# Shaping a nanobody against a bacterial nucleotidyltransferase

Target, a bacterial nucleotidyltransferase: MSRLTNILAKLRAHEVELRERGVVHVAVFGSVVRSEHRADSDVDLFVDLTPKVADDFFAYAGIAADLEQIVGQEVDVARRDRLRAHVRPSAEAQAVYAF

Starting nanobody (numbered sequentially, not by an antibody scheme): QVQLQESGGGLVQAGGSLRLSCAASGHLSRSGIIGWFRQAPGKEREFVGAILLSDGIASYADSVKDRFTISRDNAKNTVYLEMNNLKPEDTAVYYCAARRPYPYYSPSEESYAYWGQGTQVTVSS

Predicted starting complex, target first:
Amino acid sequence: MSRLTNILAKLRAHEVELRERGVVHVAVFGSVVRSEHRADSDVDLFVDLTPKVADDFFAYAGIAADLEQIVGQEVDVARRDRLRAHVRPSAEAQAVYAF
Amino acid sequence: QVQLQESGGGLVQAGGSLRLSCAASGHLSRSGIIGWFRQAPGKEREFVGAILLSDGIASYADSVKDRFTISRDNAKNTVYLEMNNLKPEDTAVYYCAARRPYPYYSPSEESYAYWGQGTQVTVSS
Repeated sequence: MSRLTNILAKLRAHEVELRERGVVHVAVFGSVVRSEHRADSDVDLFVDLTPKVADDFFAYAGIAADLEQIVGQEVDVARRDRLRAHVRPSAEAQAVYAF
Repeated sequence: QVQLQESGGGLVQAGGSLRLSCAASGHLSRSGIIGWFRQAPGKEREFVGAILLSDGIASYADSVKDRFTISRDNAKNTVYLEMNNLKPEDTAVYYCAARRPYPYYSPSEESYAYWGQGTQVTVSS
């Protein structure tokens, strides 16, 4: 089972909990999707959040920590709407959504 | 295990600026936050602000939000606190602290496991 498939399965298994926390979408992008990763590479994730949670720093920071726990590997979490301009088009084009 | 070291404190006149550094040795999770706290003589340690290491989004206490900026330099494993328009009330020992990577939903200092030694900032009137 690929690293990507395993990560997606873990995220999908927690979809109800994450949605209750205010996560609208979560997707994997970057080297894991391109199969260019090293075993010790962080997993790049981006999220869409409800407006209420997006405005709450500690709620968002807690979601980032929860995603790392769920995936069981180090993650690099970003909000999709805050991705840098040179990164966002590629990330969105290559992304594989867990939900 | 991570070790944190603050630097950049000193004496500055009211209205002046100062930039503090928080250098980390050891591993910092990108899903973690670094917080800044300060403690004035005879007072409780208070929250100043925090930054999420992954995307650099920061949050500030109301008393400083228009004057202080937190940033990070991932290449140097360092977080900065840029303080502008300093007031005598900002006089304190400033600490940086790292949260555990486990989810804690609070600015409370109990949520932080690793602390620096502190750096003194003194603002003269």

All structures and outcomes here are computed predictions, not laboratory measurements.

## The three binding loops

Round 1. The binder mutations are Ile57→Ser in CDR2 and Tyr102→Ser in CDR3. Ile57 rests against target Tyr60 and Arg82, while Tyr102 only grazes target Ala65. Is this variant worth pursuing for binding?

Result: Yes, it is predicted to bind better and becomes the working design. Ser57 lies against target Phe57 and Tyr60, and Ser102 stays peripheral. Smaller side chains may let the loops settle against the target helix, though neither mutation can be credited alone.

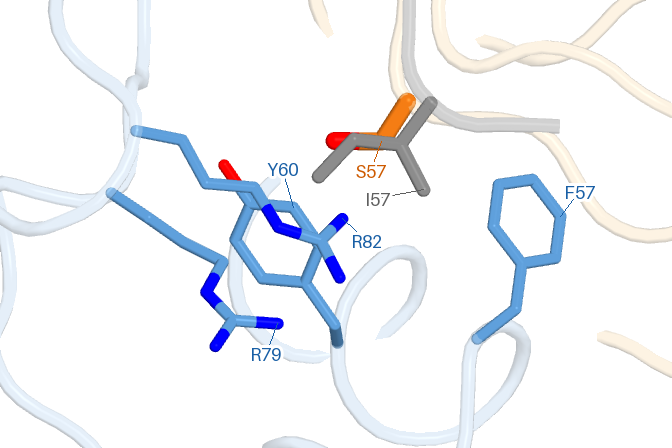
Ile57→Ser near target Phe57, Tyr60 and Arg82, with the old side chain gray, the new one orange and target residues blue. Here and below, any dashes link polar atoms that lie close in one sampled model; only those that persist from model to model count as bonds in the text.

Round 2. Binder His27, in CDR1, hydrogen-bonds to target Glu74, and the backbone of binder Pro103, in CDR3, bonds to target Arg21. How would you characterise the effect of His27→Tyr with Pro103→Leu?

Result: Strongly unfavourable, as predicted binding suffers badly. Tyr27 keeps the Glu74 bond, but Leu103 loses the Arg21 bond and merely brushes target Asp66, making it the likelier cause.

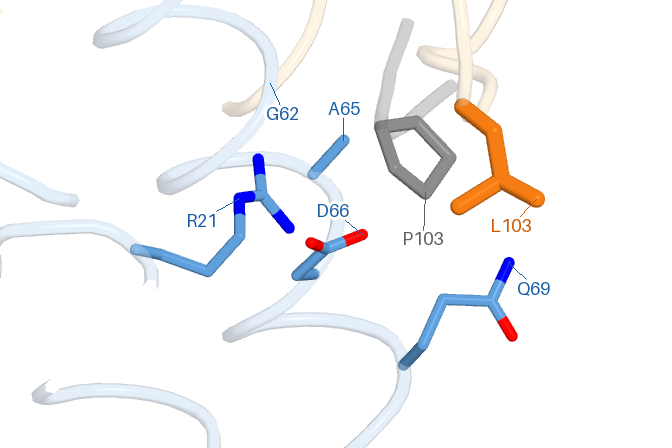
Pro103→Leu near target Arg21, Ala65 and Asp66.

Round 3. Binder Ser31, in CDR1, touches target Ala64 and hydrogen-bonds to Glu68. In CDR3, Pro103 bonds to target Arg21 and Pro107 leans on target Phe58. Would Ser31→Thr, Pro103→Ser and Pro107→Ala hurt how the binder sticks?

Result: No, they are predicted to help, and all three join the working design. The old contacts survive, Thr31 also reaches target Ala65, and Ser103 adds a hydrogen bond to target Asp66. Threonine's extra methyl and serine's hydroxyl plausibly both contribute.

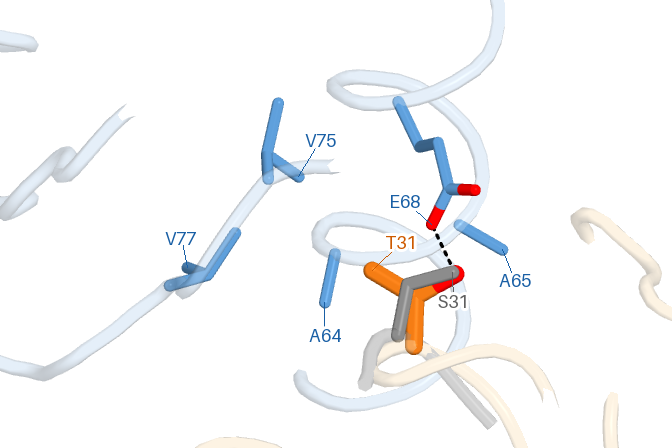
Ser31→Thr near target Ala64, Ala65 and Glu68.

Round 4. Binder His27 bonds to target Glu74, while Tyr105 in CDR3 now spans the target helix at Phe58, Ala61, Gly62 and Ala65. Judge His27→Arg with Tyr105→Leu: does binding drop?

Result: Yes, predicted binding drops. Arg27 forms a salt bridge with Glu74, but Leu105 retains only Ala61, and binder Ser103 loses its hydrogen bonds. The broad tyrosine ring probably both covers the helix and steadies CDR3.

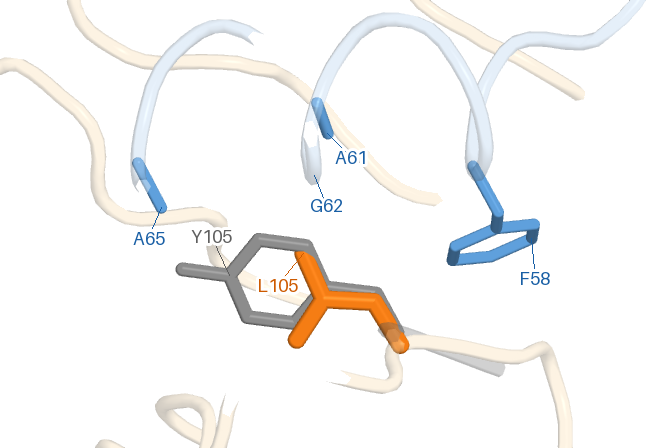
Tyr105→Leu near target Phe58, Ala61, Gly62 and Ala65.

Round 5. Binder Tyr105 covers that same helix patch, its neighbour Ser106 skims target Phe58, and Ala58 in CDR2 skims target Phe57. Is a variant with Ala58→Leu, Tyr105→His and Ser106→Tyr worth pursuing?

Result: No, it is predicted to bind far worse. No reliable bound arrangement emerges, so its contacts cannot be read. A smaller, more polar ring at 105 or added bulk at the other sites could be responsible.

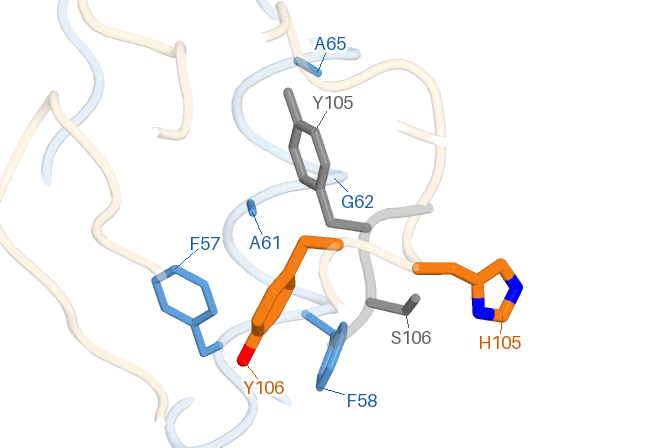
Tyr105→His and Ser106→Tyr near target Phe57, Phe58 and Ala61.

## The target strand and the neighbouring helix

Round 6. Binder Arg30, in CDR1, forms salt bridges with target Asp42 and Asp76. Binder Ser57 touches target Phe57, and binder Ser102 grazes target Gly62 and Ala65. What is the effect of Arg30→Ser, Ser57→Ala and Ser102→Arg?

Result: Very unfavourable, with a large predicted loss of binding. Ser30 hydrogen-bonds to the backbone of target Val75, Ala57 touches Phe57 and Tyr60, and Arg102 remains marginal. Losing the salt bridges seems the most direct explanation.

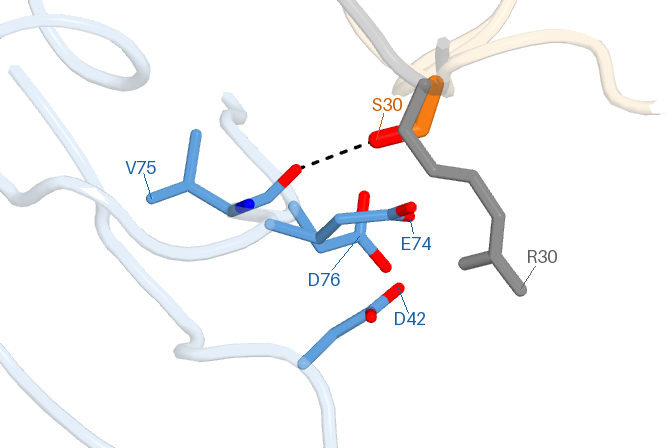
Arg30→Ser near target Asp42, Val75 and Asp76.

Round 7. In CDR2, Leu52 nestles among target Phe57, Tyr60, Ala61 and Ala64, whereas Ile51 hardly reaches Phe57. Would Ile51→Leu with Leu52→Phe hurt binding?

Result: Yes, the pair is predicted to hurt severely, leaving the binder's placement uncertain. A rigid phenyl ring may not fit the space leucine occupies, although the change at 51 could also disturb the loop.

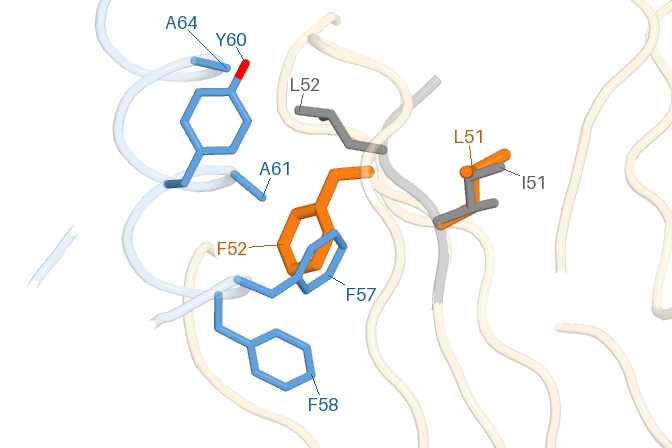
Leu52→Phe and Ile51→Leu, overlaid on the earlier design's pose, near target Phe57, Tyr60, Ala61 and Ala64.

Round 8. Binder Ser54, in CDR2, touches Asp76 on the target strand and hydrogen-bonds to the backbone of its neighbour Val77. Binder Ser102 only skirts the helix. Judge Ser54→Ile with Ser102→Met: does binding fall?

Result: Yes, predicted binding falls steeply. Ile54 touches Asp76 and Val77 without the hydrogen bond, Met102 gains nothing, and nearby CDR2 contacts are lost. The strand's backbone appears to favour a small polar partner.

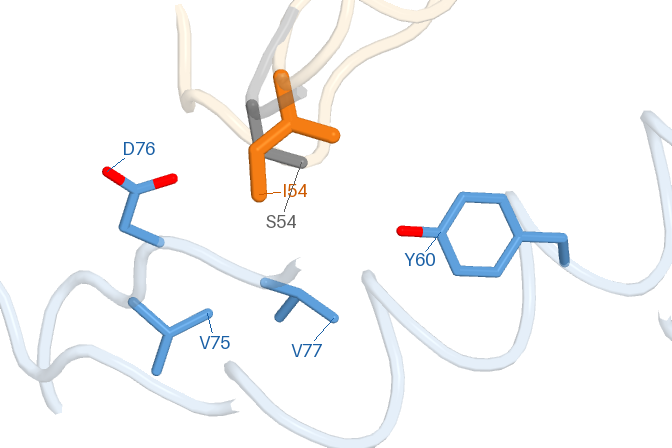
Ser54→Ile near target Tyr60, Asp76 and Val77.

## Along the helix, from Phe57 to Glu68

Round 9. In CDR2, Ala50 sits against target Phe57 and Ile51 grazes it. In CDR3, Ala107 meets target Phe58. Is the combination of Ala50→Phe, Ile51→Met and Ala107→Met worth pursuing?

Result: No, modelled binding is much worse, and no dependable complex is found. Both alanines already reach the target's rings, so larger side chains probably crowd them.

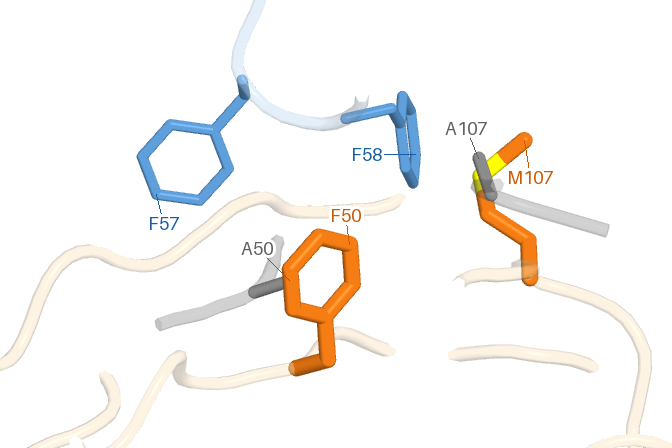
Ala50→Phe and Ala107→Met near target Phe57 and Phe58.

Round 10. Binder Thr31 lies against target Ala64 and Ala65 and bonds to Glu68. Binder Ser103 bonds to target Arg21 and Asp66. How would you characterise Thr31→Ile with Ser103→Gln?

Result: Highly unfavourable for predicted binding, with no trustworthy placement on the target. Each mutation replaces a short, hydrogen-bonding hydroxyl side chain with something larger, so either could explain the loss.

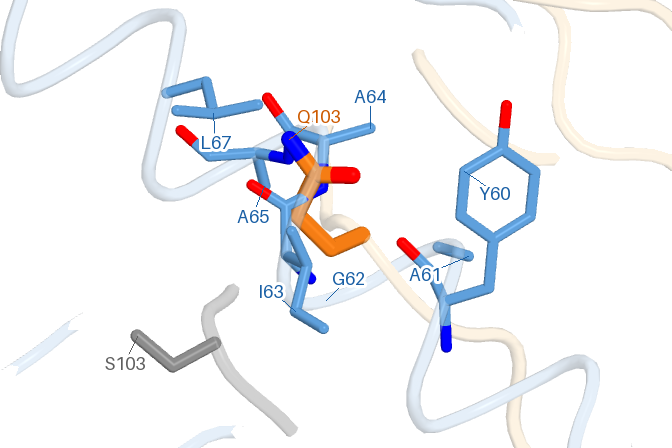
Ser103→Gln, overlaid on the earlier design's pose, with target Ala61, Gly62 and Ala65.

Round 11. Binder Ala58 grazes target Phe57, while in CDR3 Ser103 holds target Arg21 and Asp66 and Tyr105 covers the helix. Would Ala58→Arg, Ser103→Thr and Tyr105→Val weaken binding?

Result: Yes, they are expected to weaken it. Arg58 stays marginal, Thr103 loses the hydrogen bonds, and Val105 no longer reaches target Ala65. Since threonine keeps a hydroxyl, the bonds likely depend on loop geometry, which either CDR3 mutation could alter.

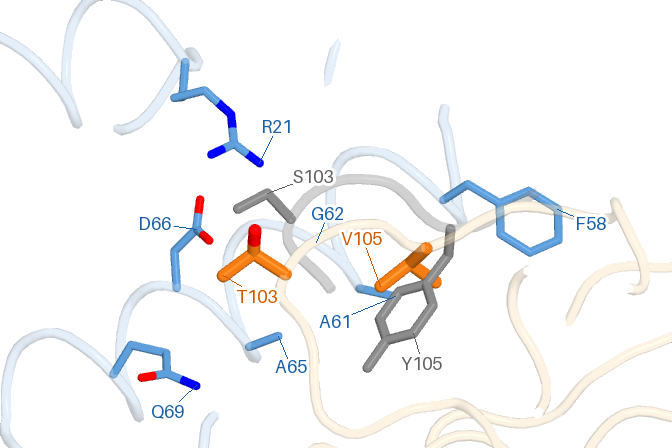
Tyr105→Val and Ser103→Thr near target Arg21, Phe58, Ala65 and Asp66.

Round 12. Ile51 in CDR2 and Tyr112 in CDR3 make only glancing contact with target Phe57 and Phe58, respectively. Judge Ile51→Lys with Tyr112→Phe: does binding drop?

Result: Yes, it drops in the prediction. Lys51 still grazes Phe57, and Phe112 has no consistent target contact. These small differences do not explain the outcome, though position 51 may help support CDR2 from within.

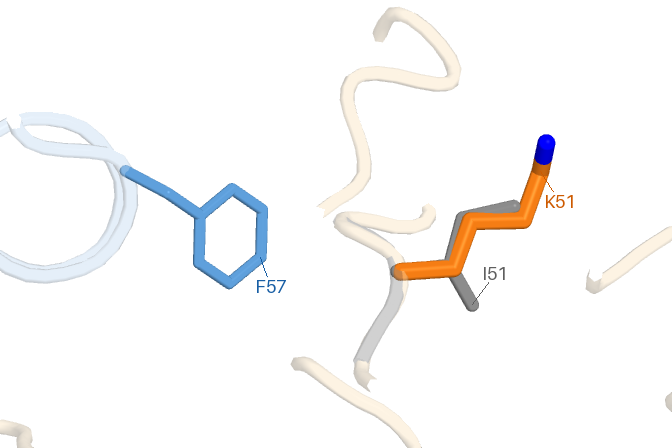
Ile51→Lys near target Phe57.

## Acidic sites and aromatic rings

Round 13. Binder Arg30 pairs with target Asp42 and Asp76. In CDR3, Tyr105 lies across the helix and Ser106 brushes target Phe58. Is a variant carrying Arg30→Tyr, Tyr105→Lys and Ser106→Pro worth pursuing?

Result: No, it is predicted to bind far worse and cannot be placed reliably. Losing both the charge at 30 and the ring at 105 is a plausible cause, and proline may also constrain the loop.

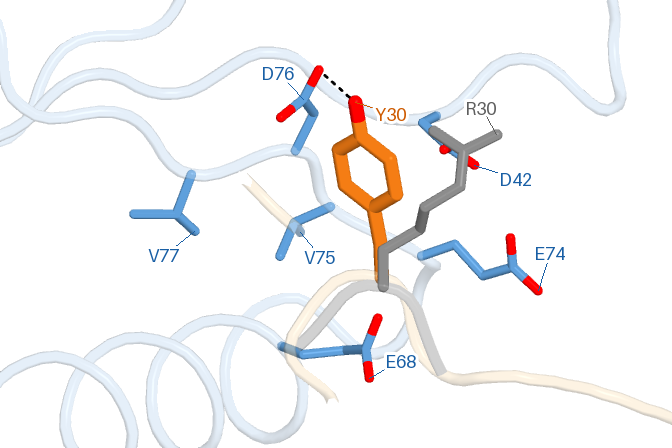
Arg30→Tyr near target Asp42, Glu74 and Asp76.

Round 14. Binder His27 bonds to target Glu74, and Ala50 and Ser59 in CDR2 both meet target Phe57. What effect do His27→Thr, Ala50→Val and Ser59→Arg have on binding?

Result: Unfavourable, as computed binding suffers. Thr27 loses Glu74. Val50 and Arg59 each touch target Phe57 and Phe58, but binder Ile33 and framework Phe47 lose contact with Phe58. The added bulk may simply displace existing packing.

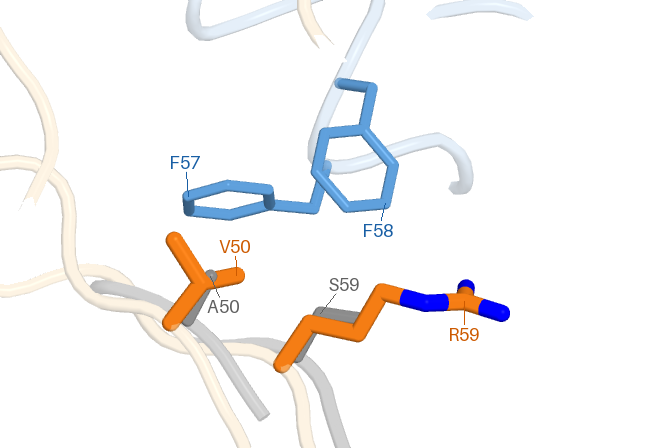
Ala50→Val and Ser59→Arg near target Phe57 and Phe58.

Round 15. Binder Thr31 engages target Ala64, Ala65 and Glu68, binder Ala50 abuts target Phe57, and binder Ser106 skims target Phe58. Would Thr31→Asn, Ala50→Leu and Ser106→Ala hurt how the binder sticks?

Result: Yes, they are predicted to hurt greatly, and the bound structure is uncertain. Crowding at 50 would fit the valine and phenylalanine variants, while asparagine lacks threonine's methyl for packing against the helix.

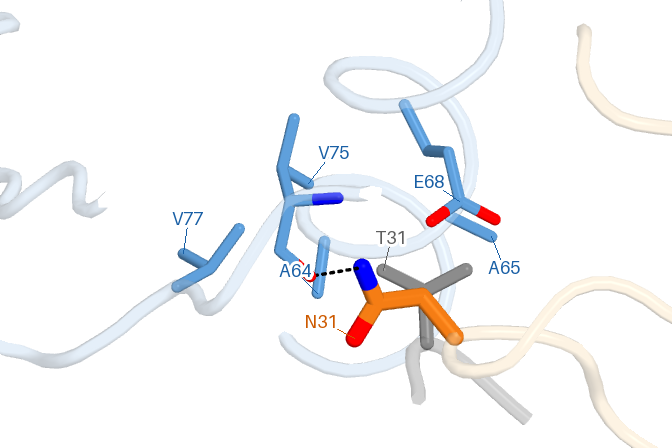
Thr31→Asn near target Ala64, Ala65 and Glu68.

Round 16. Binder His27 bonds to target Glu74, binder Arg30 to target Asp42 and Asp76, and binder Ser103 to target Arg21 and Asp66. Judge His27→Ala, Arg30→Glu and Ser103→Val: does binding decline?

Result: Yes, predicted binding declines sharply, with no convincing complex. Glutamate would probably be repelled by the aspartates, and the other new side chains cannot form hydrogen bonds.

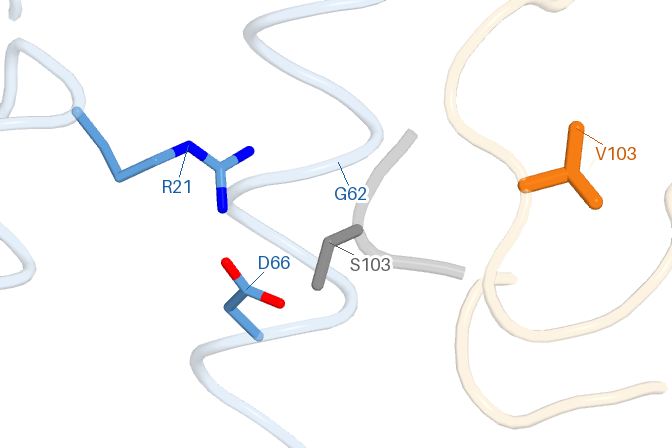
Ser103→Val, overlaid on the earlier design's pose, near target Arg21, Gly62 and Asp66.

Round 17. Binder Ile33, in CDR1, presses against target Phe57 and Phe58, while binder Ala58 scarcely reaches Phe57. Is Ile33→Met with Ala58→Leu worth pursuing?

Result: No, binding is predicted to be much worse. Both positions keep their partners, but binder Thr31, Ser54 and Ser103 lose their respective contacts with target Ala65, Asp76 and Asp66. This suggests a shift in how the whole binder sits, which either mutation might cause.

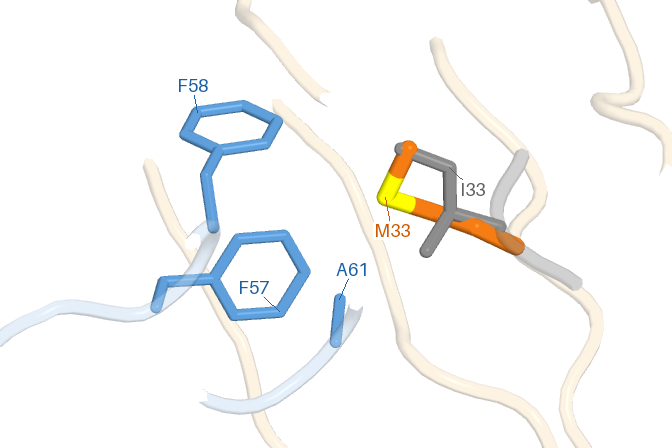
Ile33→Met near target Phe57, Phe58 and Ala61.

Round 18. Binder Ser57 touches target Phe57, and binder Ser103 hydrogen-bonds to target Arg21 and Asp66. How would you characterise Ser57→Tyr with Ser103→Phe?

Result: Strongly unfavourable, as modelled binding suffers heavily. Tyr57 adds contacts with target Tyr60 and Arg82, and binder Asp55 gains a salt bridge to Arg82, but Phe103 has no lasting contact. The loss in CDR3 may outweigh the additions in CDR2.

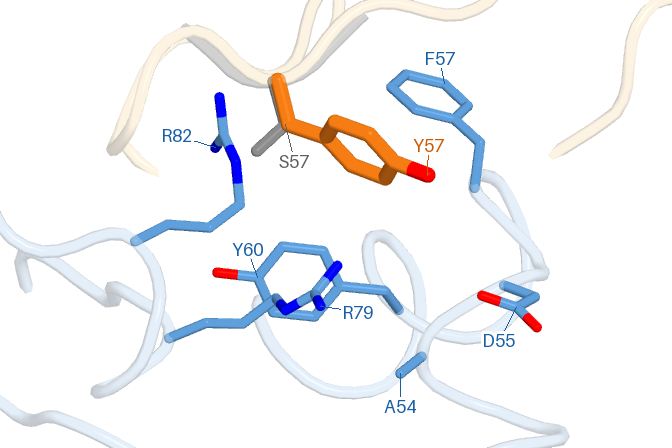
Ser57→Tyr near target Phe57, Tyr60 and Arg82.

## The whole interface

The best design is the working design from round 3, carrying Ser31→Thr, Ile57→Ser, Tyr102→Ser, Pro103→Ser and Pro107→Ala. It is predicted to bind far better than the starting nanobody, with a confidently modelled interface.

Final sequence: QVQLQESGGGLVQAGGSLRLSCAASGHLSRTGIIGWFRQAPGKEREFVGAILLSDGSASYADSVKDRFTISRDNAKNTVYLEMNNLKPEDTAVYYCAARRPSSYYSASEESYAYWGQGTQVTVSS

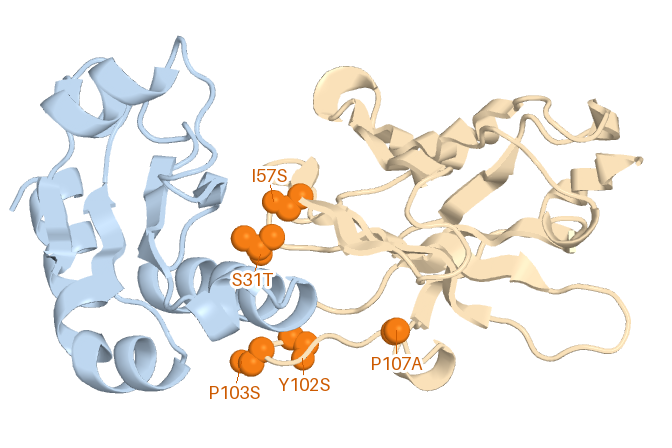
The final complex, with the target pale blue, the binder pale orange and side chains that differ from the start as orange spheres.

Because every round combines mutations, preferences at single positions are inferences. At the hydrophobic centre, the predictions favour a close fit around target Phe57 and Phe58. The binder supplies aliphatic side chains at Ile33 and Leu52, a ring at Phe47, and small residues at Ala50, Ser57, Ser59 and Ala107. Binder Tyr105 lays a broad aromatic surface over target Phe58, Ala61, Gly62 and Ala65.

Around that centre, they favour polar partners for a largely acidic rim. Binder Arg30 offers positive charge to target Asp42 and Asp76, while binder His27 and Asp55 hydrogen-bond to target Glu74 and Tyr60, respectively. Short hydroxyl side chains complete the pattern: binder Ser29 and Thr31 for target Glu68, Ser54 for the backbone of target Val77, and Ser103 for target Asp66, with its backbone bonded to target Arg21.

The predictions argue against extra bulk at binder positions 50, 52, 54, 102 and 103, against removing the positive charge at 30, and against replacing Thr31 or Tyr105. They favour keeping the central packing and the surrounding polar bonds intact over trading either for new contacts.